# Reading a minibinder interface on allophanate hydrolase 2 subunit 1

The target is allophanate hydrolase 2 subunit 1 from Bacillales, or possibly one domain of it. Its site combines a largely hydrophobic helical face with neighbouring strands and loops that offer both nonpolar and polar groups.

Target sequence: MHPFDPLSDIALHVVERLKAYMRVIERFLDDHVEEQLVEIPVHYGGKDGPDLIPLAEEKGLTPDEVIELHSSTVYTVAMIGFMPGFPYLEGLPDILASTRLPVPRLKVPAGSVGIGGSQTGLYPFESPGGWRIIGRTDAVLFDVRRNPPARFKMGDRVRFIPVKK

The starting design is an 85-residue minibinder with three helices: GMTEEQKERFEAQILRGYLRFAIKTYESGKLSLEKKEQRYIDAKQQIEDILSIASDYYSEDFKRRLRYILSQIDILLADVRKKMQ

A model of the two together, with the target as the first chain:
Amino acid sequence: MHPFDPLSDIALHVVERLKAYMRVIERFLDDHVEEQLVEIPVHYGGKDGPDLIPLAEEKGLTPDEVIELHSSTVYTVAMIGFMPGFPYLEGLPDILASTRLPVPRLKVPAGSVGIGGSQTGLYPFESPGGWRIIGRTDAVLFDVRRNPPARFKMGDRVRFIPVKK
Amino acid sequence: GMTEEQKERFEAQILRGYLRFAIKTYESGKLSLEKKEQRYIDAKQQIEDILSIASDYYSEDFKRRLRYILSQIDILLADVRKKMQ
Repeated sequence: MHPFDPLSDIALHVVERLKAYMRVIERFLDDHVEEQLVEIPVHYGGKDGPDLIPLAEEKGLTPDEVIELHSSTVYTVAMIGFMPGFPYLEGLPDILASTRLPVPRLKVPAGSVGIGGSQTGLYPFESPGGWRIIGRTDAVLFDVRRNPPARFKMGDRVRFIPVKK
Repeated sequence: GMTEEQKERFEAQILRGYLRFAIKTYESGKLSLEKKEQRYIDAKQQIEDILSIASDYYSEDFKRRLRYILSQIDILLADVRKKMQ
């Protein structure tokens, strides 16, 4: 082991505190985590994916090539955040990674499928947002009448299924 | 929509997610320092988006707790950056 490094020692103590905090939260939640494969039908492009064509052009790809790359990947829900039920998905092909829009949209429709940085995800509700929007789903992503209400949870696998119209 | 109980549980799920993410990133023996740095940067940006863009969805208590987690991730990020030097 190398000589003492005060910052590394502090970081270890941070992690110990975060673990203790997480155990309190886990006792409150007292839930079971069971990973599932979730398939989401997506209408790519057009009014439902206004950024599909510009993104494809920036990448030197056709829109169909973007759709194939995006939909042929099985993603993992890395975390839920931003708004209730919003999944941050890991696994996006590197070529599709894209910076956020310079000016965020004021209204991103519920069900919109986006790319932001190295991640992809879906908006359960209408909201402002700066991700590139390439499609939209009619699937219900959050329903307060369900238990659990969110369609996605951490660790789930997700695949997008292109649909017409 | 959500009942108060549903909201509290959902907020707790988000806190757990960022805590697990930060801890797993720190403890990973397989991630390079560059990948650890990027994961902490991504988590910070996501938390900052919650606090700025989506703030109205969440309770003040949740936002206070999330700011605490953000401050701890800053320390973990600084640790990674020092090791990269």

Nothing here is measured in a laboratory: both the structures and the effects of mutations come from computation. Each variant carries one new binder mutation and is compared with the best design so far, initially the starting design.

## The target's Met79 strand and helical face

We begin with p.Phe21Trp in binder helix 1, where phenylalanine rests against the target's Met79. If the binder takes on this mutation, its engagement with the target will likely be preserved. Tryptophan keeps that contact and also reaches the target's Ala78, so there seems to be room for a larger ring but little reward.

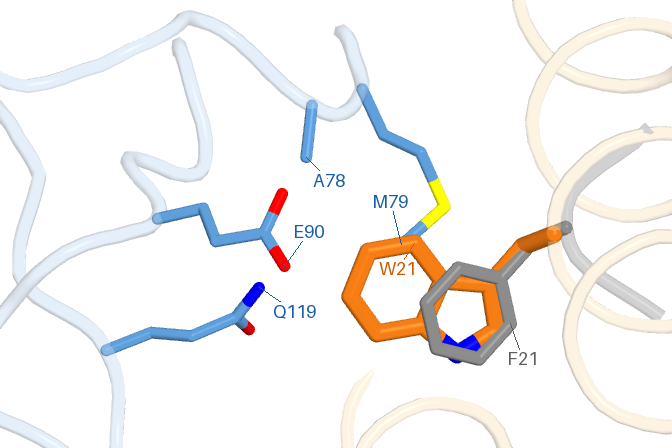
The mutation p.Phe21Trp near target Ala78 and Met79, with the old side chain gray, the new one orange and target residues blue. Dashes in these pictures mark polar contacts in a single prediction; the text goes by what most predictions agree on, which may be fewer bonds.

Near the start of the same helix, p.Glu8Ile replaces a glutamate that only grazes the target's Phe28. Once it is introduced, the predicted interaction persists essentially unaltered. Isoleucine does settle against the ring, but this nonpolar contact may be too peripheral to matter.

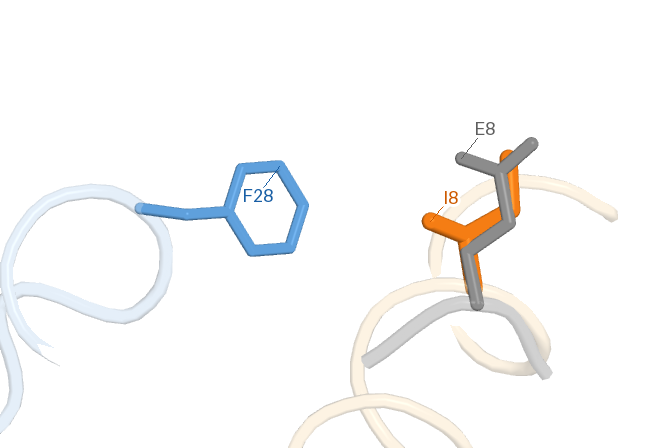
The mutation p.Glu8Ile beside target Phe28.

In binder helix 3, p.Leu76Tyr alters a leucine lying against the target's Ala11, Val14 and Val15. The short version: likely no change in binding. Tyrosine retains these partners, reaches the target's Leu18 and hydrogen-bonds to the Val15 backbone. Its ring probably just takes over leucine's job of covering a hydrophobic surface.

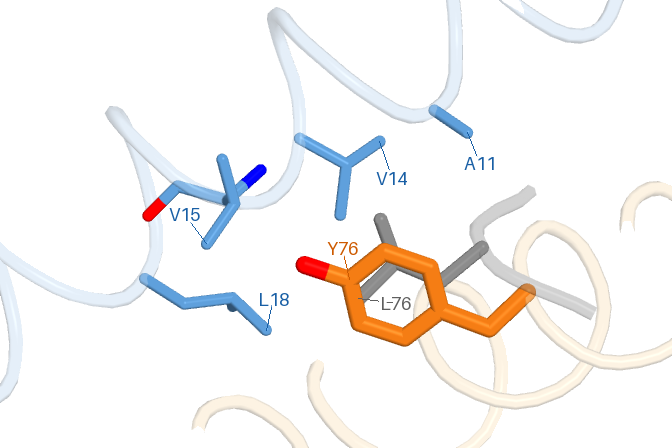
The mutation p.Leu76Tyr among target Ala11, Val14, Val15 and Leu18.

## The polar patch and the edges of the helical face

In binder helix 2, p.Gln46Asn shortens a side chain that contacts the target's Met79 and Tyr88 and hydrogen-bonds to its Gln119. As I read the prediction, this is a gain for binding, and the variant becomes the best design so far. Asparagine leaves Met79, keeps the other partners and adds a hydrogen bond to the target's Arg100.

Elsewhere, binder Asp42 gains a hydrogen bond to the target's Ser118 backbone, and binder Lys35 forms a salt bridge with target Asp94, although some loop contacts are lost. The shorter amide may seat helix 2 better on this polar patch. Subsequent variants all carry Asn46.

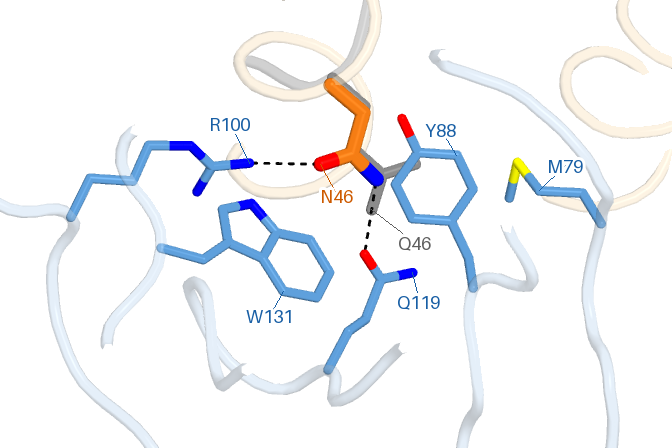
The mutation p.Gln46Asn with target Met79, Tyr88, Arg100 and Gln119.

Toward the binder's C-terminus, p.Lys82Asn replaces a lysine leaning on the target's Leu7. It is expected to leave binding as is. Asparagine still meets Leu7 and adds a hydrogen bond to target Asp5. At such an edge, water probably competes well for polar partners, making a new bond worth little.

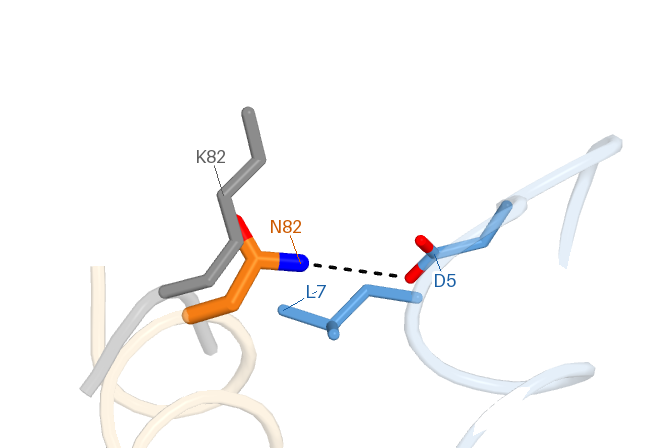
The mutation p.Lys82Asn near target Asp5 and Leu7.

Back in helix 1, p.Gln13Asn shortens a glutamine that touches the target's Leu29. Under this variant, the modelled interaction is largely unaffected. Asparagine only brushes Leu29, suggesting that the original contact contributes little.

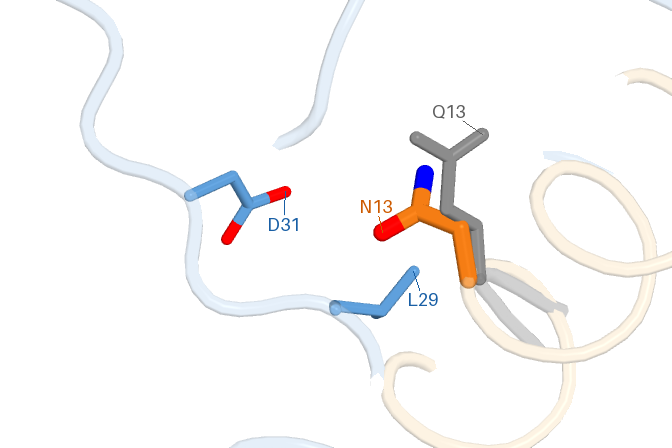
The mutation p.Gln13Asn near target Leu29 and Asp31.

## The helical face and the Ser118 loop

The mutation p.Leu19Phe enlarges a helix 1 residue nestled among the target's Leu18, Tyr21 and Met22. If the binder adopts it, engagement will likely stay about the same. Phenylalanine keeps these neighbours and adds target Ile25, while binder helix 3 loses some contacts with Tyr21 and Leu18. The gains and losses may cancel.

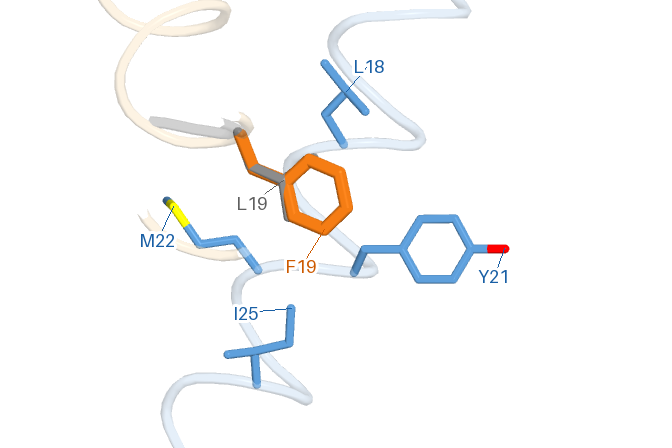
The mutation p.Leu19Phe among target Leu18, Tyr21, Met22 and Ile25.

With p.Leu76Gln, a polar amide replaces the leucine covering the target's Ala11, Val14 and Val15. Once it is introduced, the predicted interaction weakens. Glutamine hydrogen-bonds to the Ala11 backbone and stays against Ala11 and Val14, but loses Val15. Since tyrosine is tolerated here, the likely requirement is nonpolar coverage, which a hydrogen bond cannot replace.

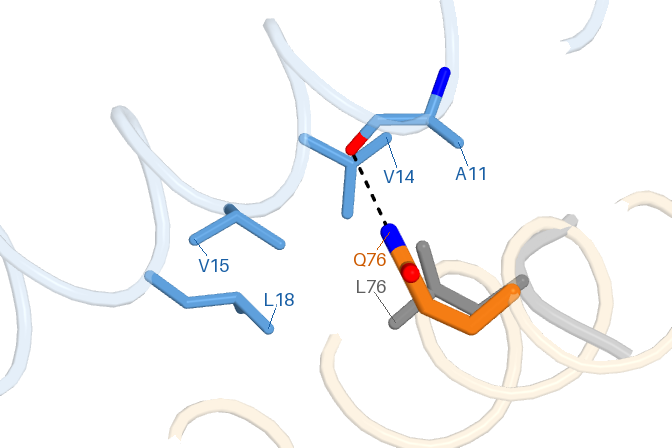
The mutation p.Leu76Gln facing target Ala11, Val14 and Val15.

In helix 2, p.Asp42Ser removes an aspartate hydrogen-bonded to both the backbone and side chain of the target's Ser118. In short, binding is likely worse. Serine makes only glancing contact with target Ser118 and Gln119, and the hydrogen bonds disappear. It is probably too short to hold this loop.

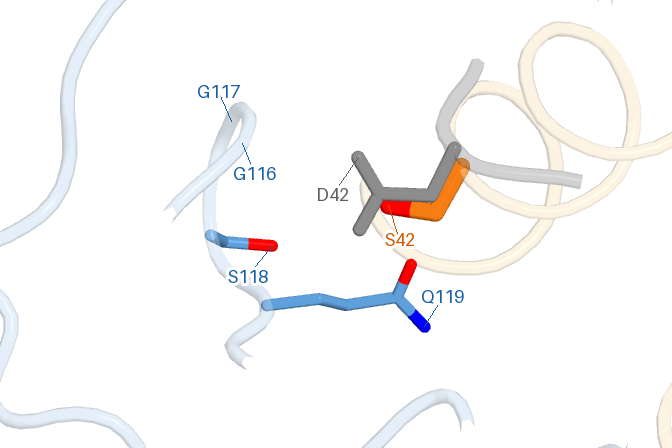
The mutation p.Asp42Ser beside target Ser118 and Gln119.

Next, p.Leu19Gly strips away the side chain sitting among the target's Leu18, Tyr21 and Met22. The way I see it, this is a predicted loss for binding. Glycine retains just a faint contact with Met22, and binder Leu15 and Ile23 also lose contacts. An unfilled hydrophobic space is a plausible cause, and glycine's flexibility may unsettle the helix too.

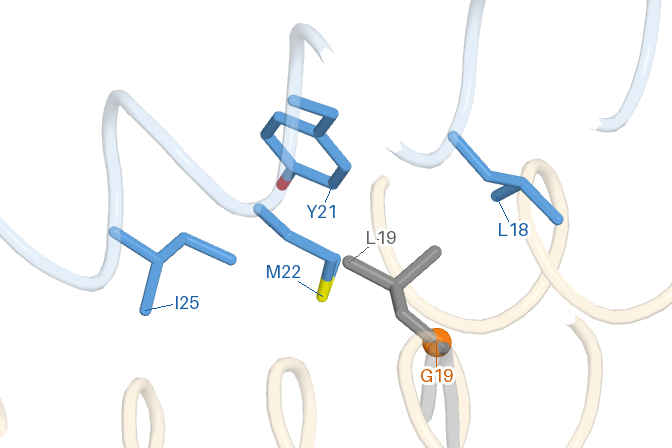
The mutation p.Leu19Gly opposite target Leu18, Tyr21 and Met22.

The charge reversal p.Arg9Glu affects a helix 1 arginine that lies along the target's Leu29 and hydrogen-bonds to its backbone. It is expected to leave binding roughly unchanged. Glutamate loses the bond and scarcely reaches Leu29, so this end of the helical face appears forgiving.

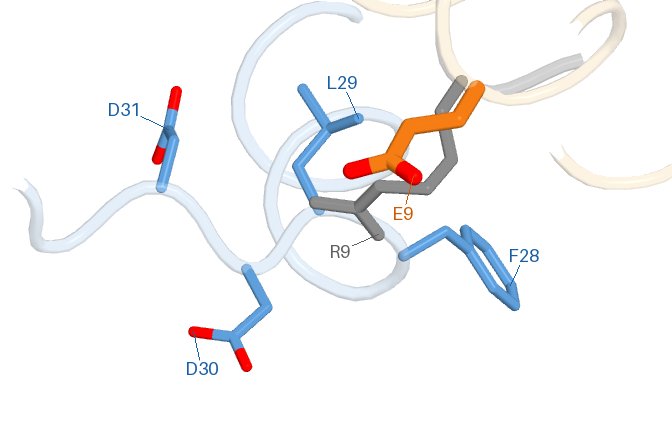
The mutation p.Arg9Glu near target Phe28, Leu29, Asp30 and Asp31.

The mutation p.Asp42Asn keeps the size but removes the charge of the aspartate that grips the target's Ser118. Under this variant, the modelled interaction is disfavoured. Asparagine bonds to the Ser118 side chain and touches target Gln119, but misses the backbone bond. Serine loses that bond too, which suggests that the loop prefers a carboxylate, with both oxygens able to accept hydrogen bonds.

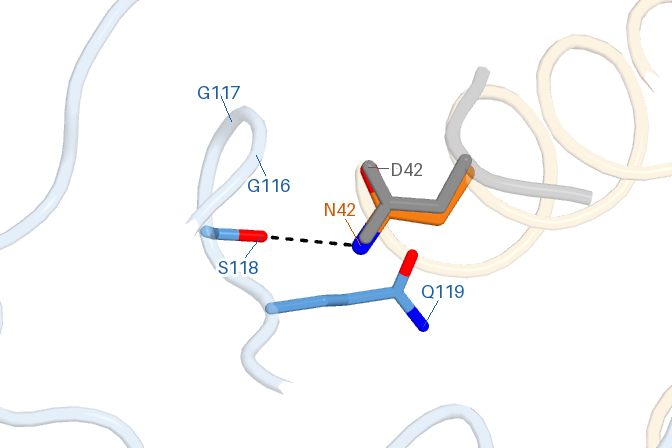
The mutation p.Asp42Asn beside target Ser118 and Gln119.

## Around the target's Met79, Tyr21 and Phe82

The mutation p.Phe21Tyr adds a hydroxyl to the binder ring resting on target Met79. With this mutation, engagement will likely be preserved. Like tryptophan, tyrosine touches the target's Ala78 as well as Met79. The aromatic side chains seem interchangeable here.

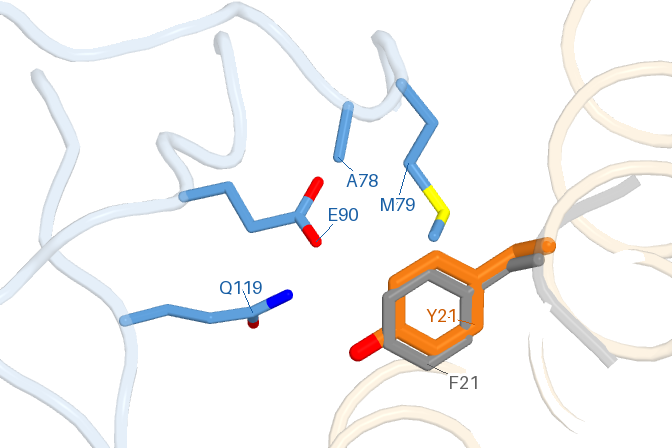
The mutation p.Phe21Tyr near target Ala78 and Met79.

In helix 3, p.Tyr68Arg replaces a ring lying against the target's Tyr21. Once it is introduced, the predicted interaction is much as before. Arginine finds no lasting partner, and binder Gln72 and Asp79 lose hydrogen bonds to target Arg17 and Ser8. These contacts apparently carry little of the load.

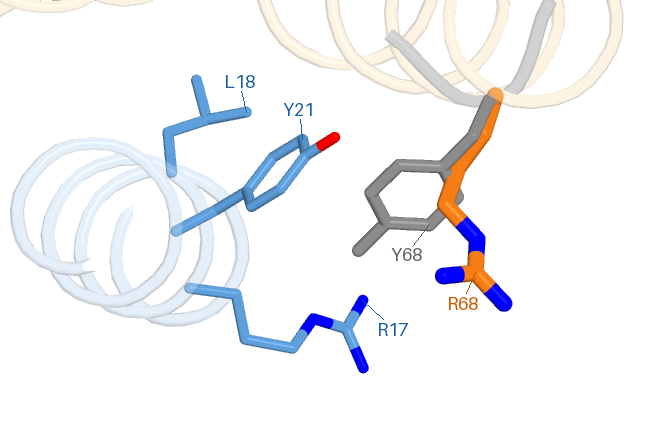
The mutation p.Tyr68Arg near target Arg17, Leu18 and Tyr21.

In helix 2, p.Asp49Phe replaces an aspartate that touches the target's Phe82 and forms a salt bridge with its Arg100. The short version: likely worse binding. The new ring meets Phe82, but the salt bridge is gone and binder Ile53 loses its own contact with Phe82. Lost charge pairing and added bulk could both contribute.

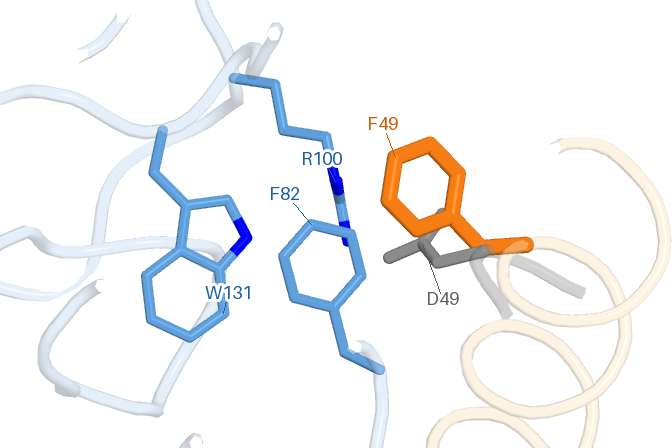
The mutation p.Asp49Phe with target Phe82, Arg100 and Trp131.

In helix 1, p.Phe10Ala trims a ring that sits against the target's Ile80, Met83 and Pro84. I read this as a predicted loss for binding. Alanine reaches only Pro84. New hydrogen bonds appear elsewhere, including from binder Tyr18 to target Tyr88, but they apparently cannot make up for the missing hydrophobic bulk.

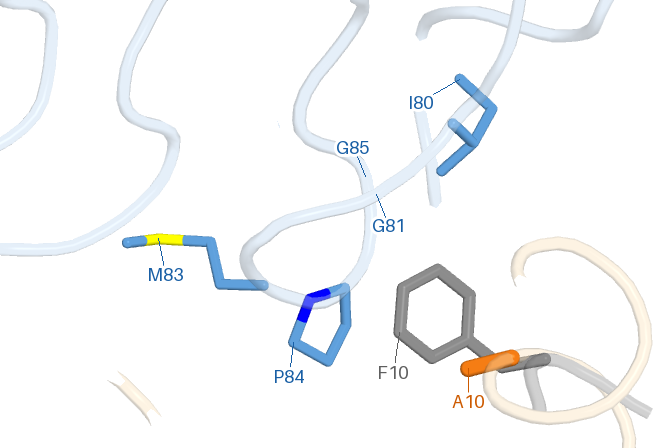
The mutation p.Phe10Ala facing target Ile80, Met83 and Pro84.

The mutation p.Leu19Gln puts an amide where leucine meets the target's Leu18, Tyr21 and Met22. It is expected to weaken binding greatly. Glutamine stays near Tyr21 and Met22 but loses Leu18. Binder Leu76 also loses target Val15, and binder Glu27 comes close to the like-charged target Glu16. Phenylalanine is tolerated and glycine costs less, so burying an unsatisfied polar group may be worse than leaving a gap.

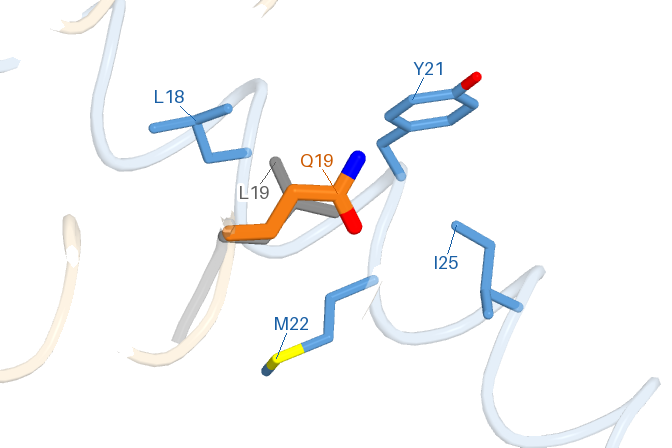
The mutation p.Leu19Gln among target Leu18, Tyr21, Met22 and Ile25.

Also in helix 1, p.Tyr18Phe removes the hydroxyl from a ring that contacts the target's Met79. Under this variant, the modelled interaction is favoured, making it the best design so far. Phenylalanine touches the same methionine, so the contacts do not explain the gain. One possibility is that it avoids the cost of taking a hydroxyl out of water.

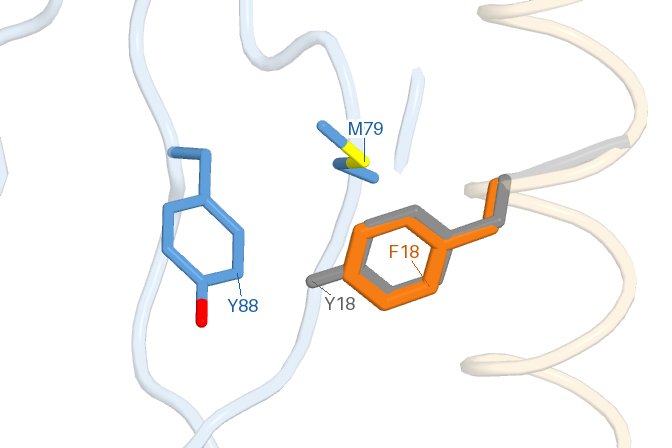
The mutation p.Tyr18Phe with target Met79 and Tyr88.

## The interface as a whole

The best design overall carries p.Gln46Asn and p.Tyr18Phe. It is predicted to bind far better than the starting design, and its interface is modelled with confidence.

Final sequence: GMTEEQKERFEAQILRGFLRFAIKTYESGKLSLEKKEQRYIDAKQNIEDILSIASDYYSEDFKRRLRYILSQIDILLADVRKKMQ

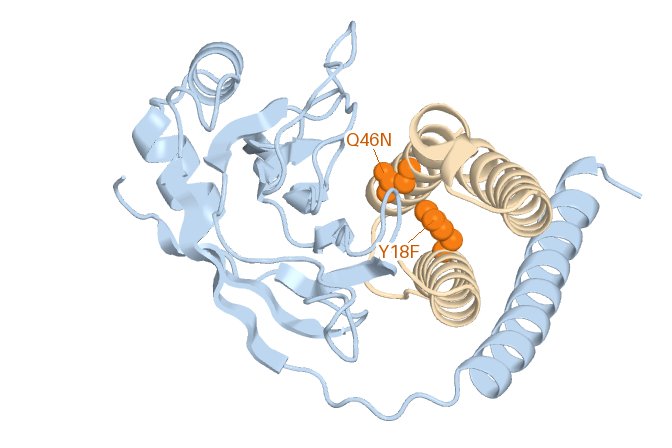
The final complex, with the target pale blue, the binder pale orange and side chains that differ from the start as orange spheres.

On the target's hydrophobic surfaces, the predictions favour substantial, largely nonpolar side chains. Binder position 19 needs one, such as leucine or phenylalanine, against target Leu18, Tyr21 and Met22. Position 76 accepts leucine or tyrosine over target Ala11, Val14 and Val15, and position 10 does better with phenylalanine than alanine at the loop around target Pro84. Beside target Met79, phenylalanine is preferred to tyrosine at binder position 18, while position 21 accepts any of the aromatics tried.

On the polar patch, the predictions favour short, well-matched groups from binder helix 2: Asp42 for target Ser118, Asn46 for target Arg100 and Gln119, and Asp49 for target Arg100.

They argue against glutamine at binder positions 19 and 76, against cutting back positions 10 and 19, and against giving up either aspartate. The mutations tried at binder positions 8, 9, 13, 68 and 82 make little predicted difference, so a contact gained or lost there is a poor guide to a better design.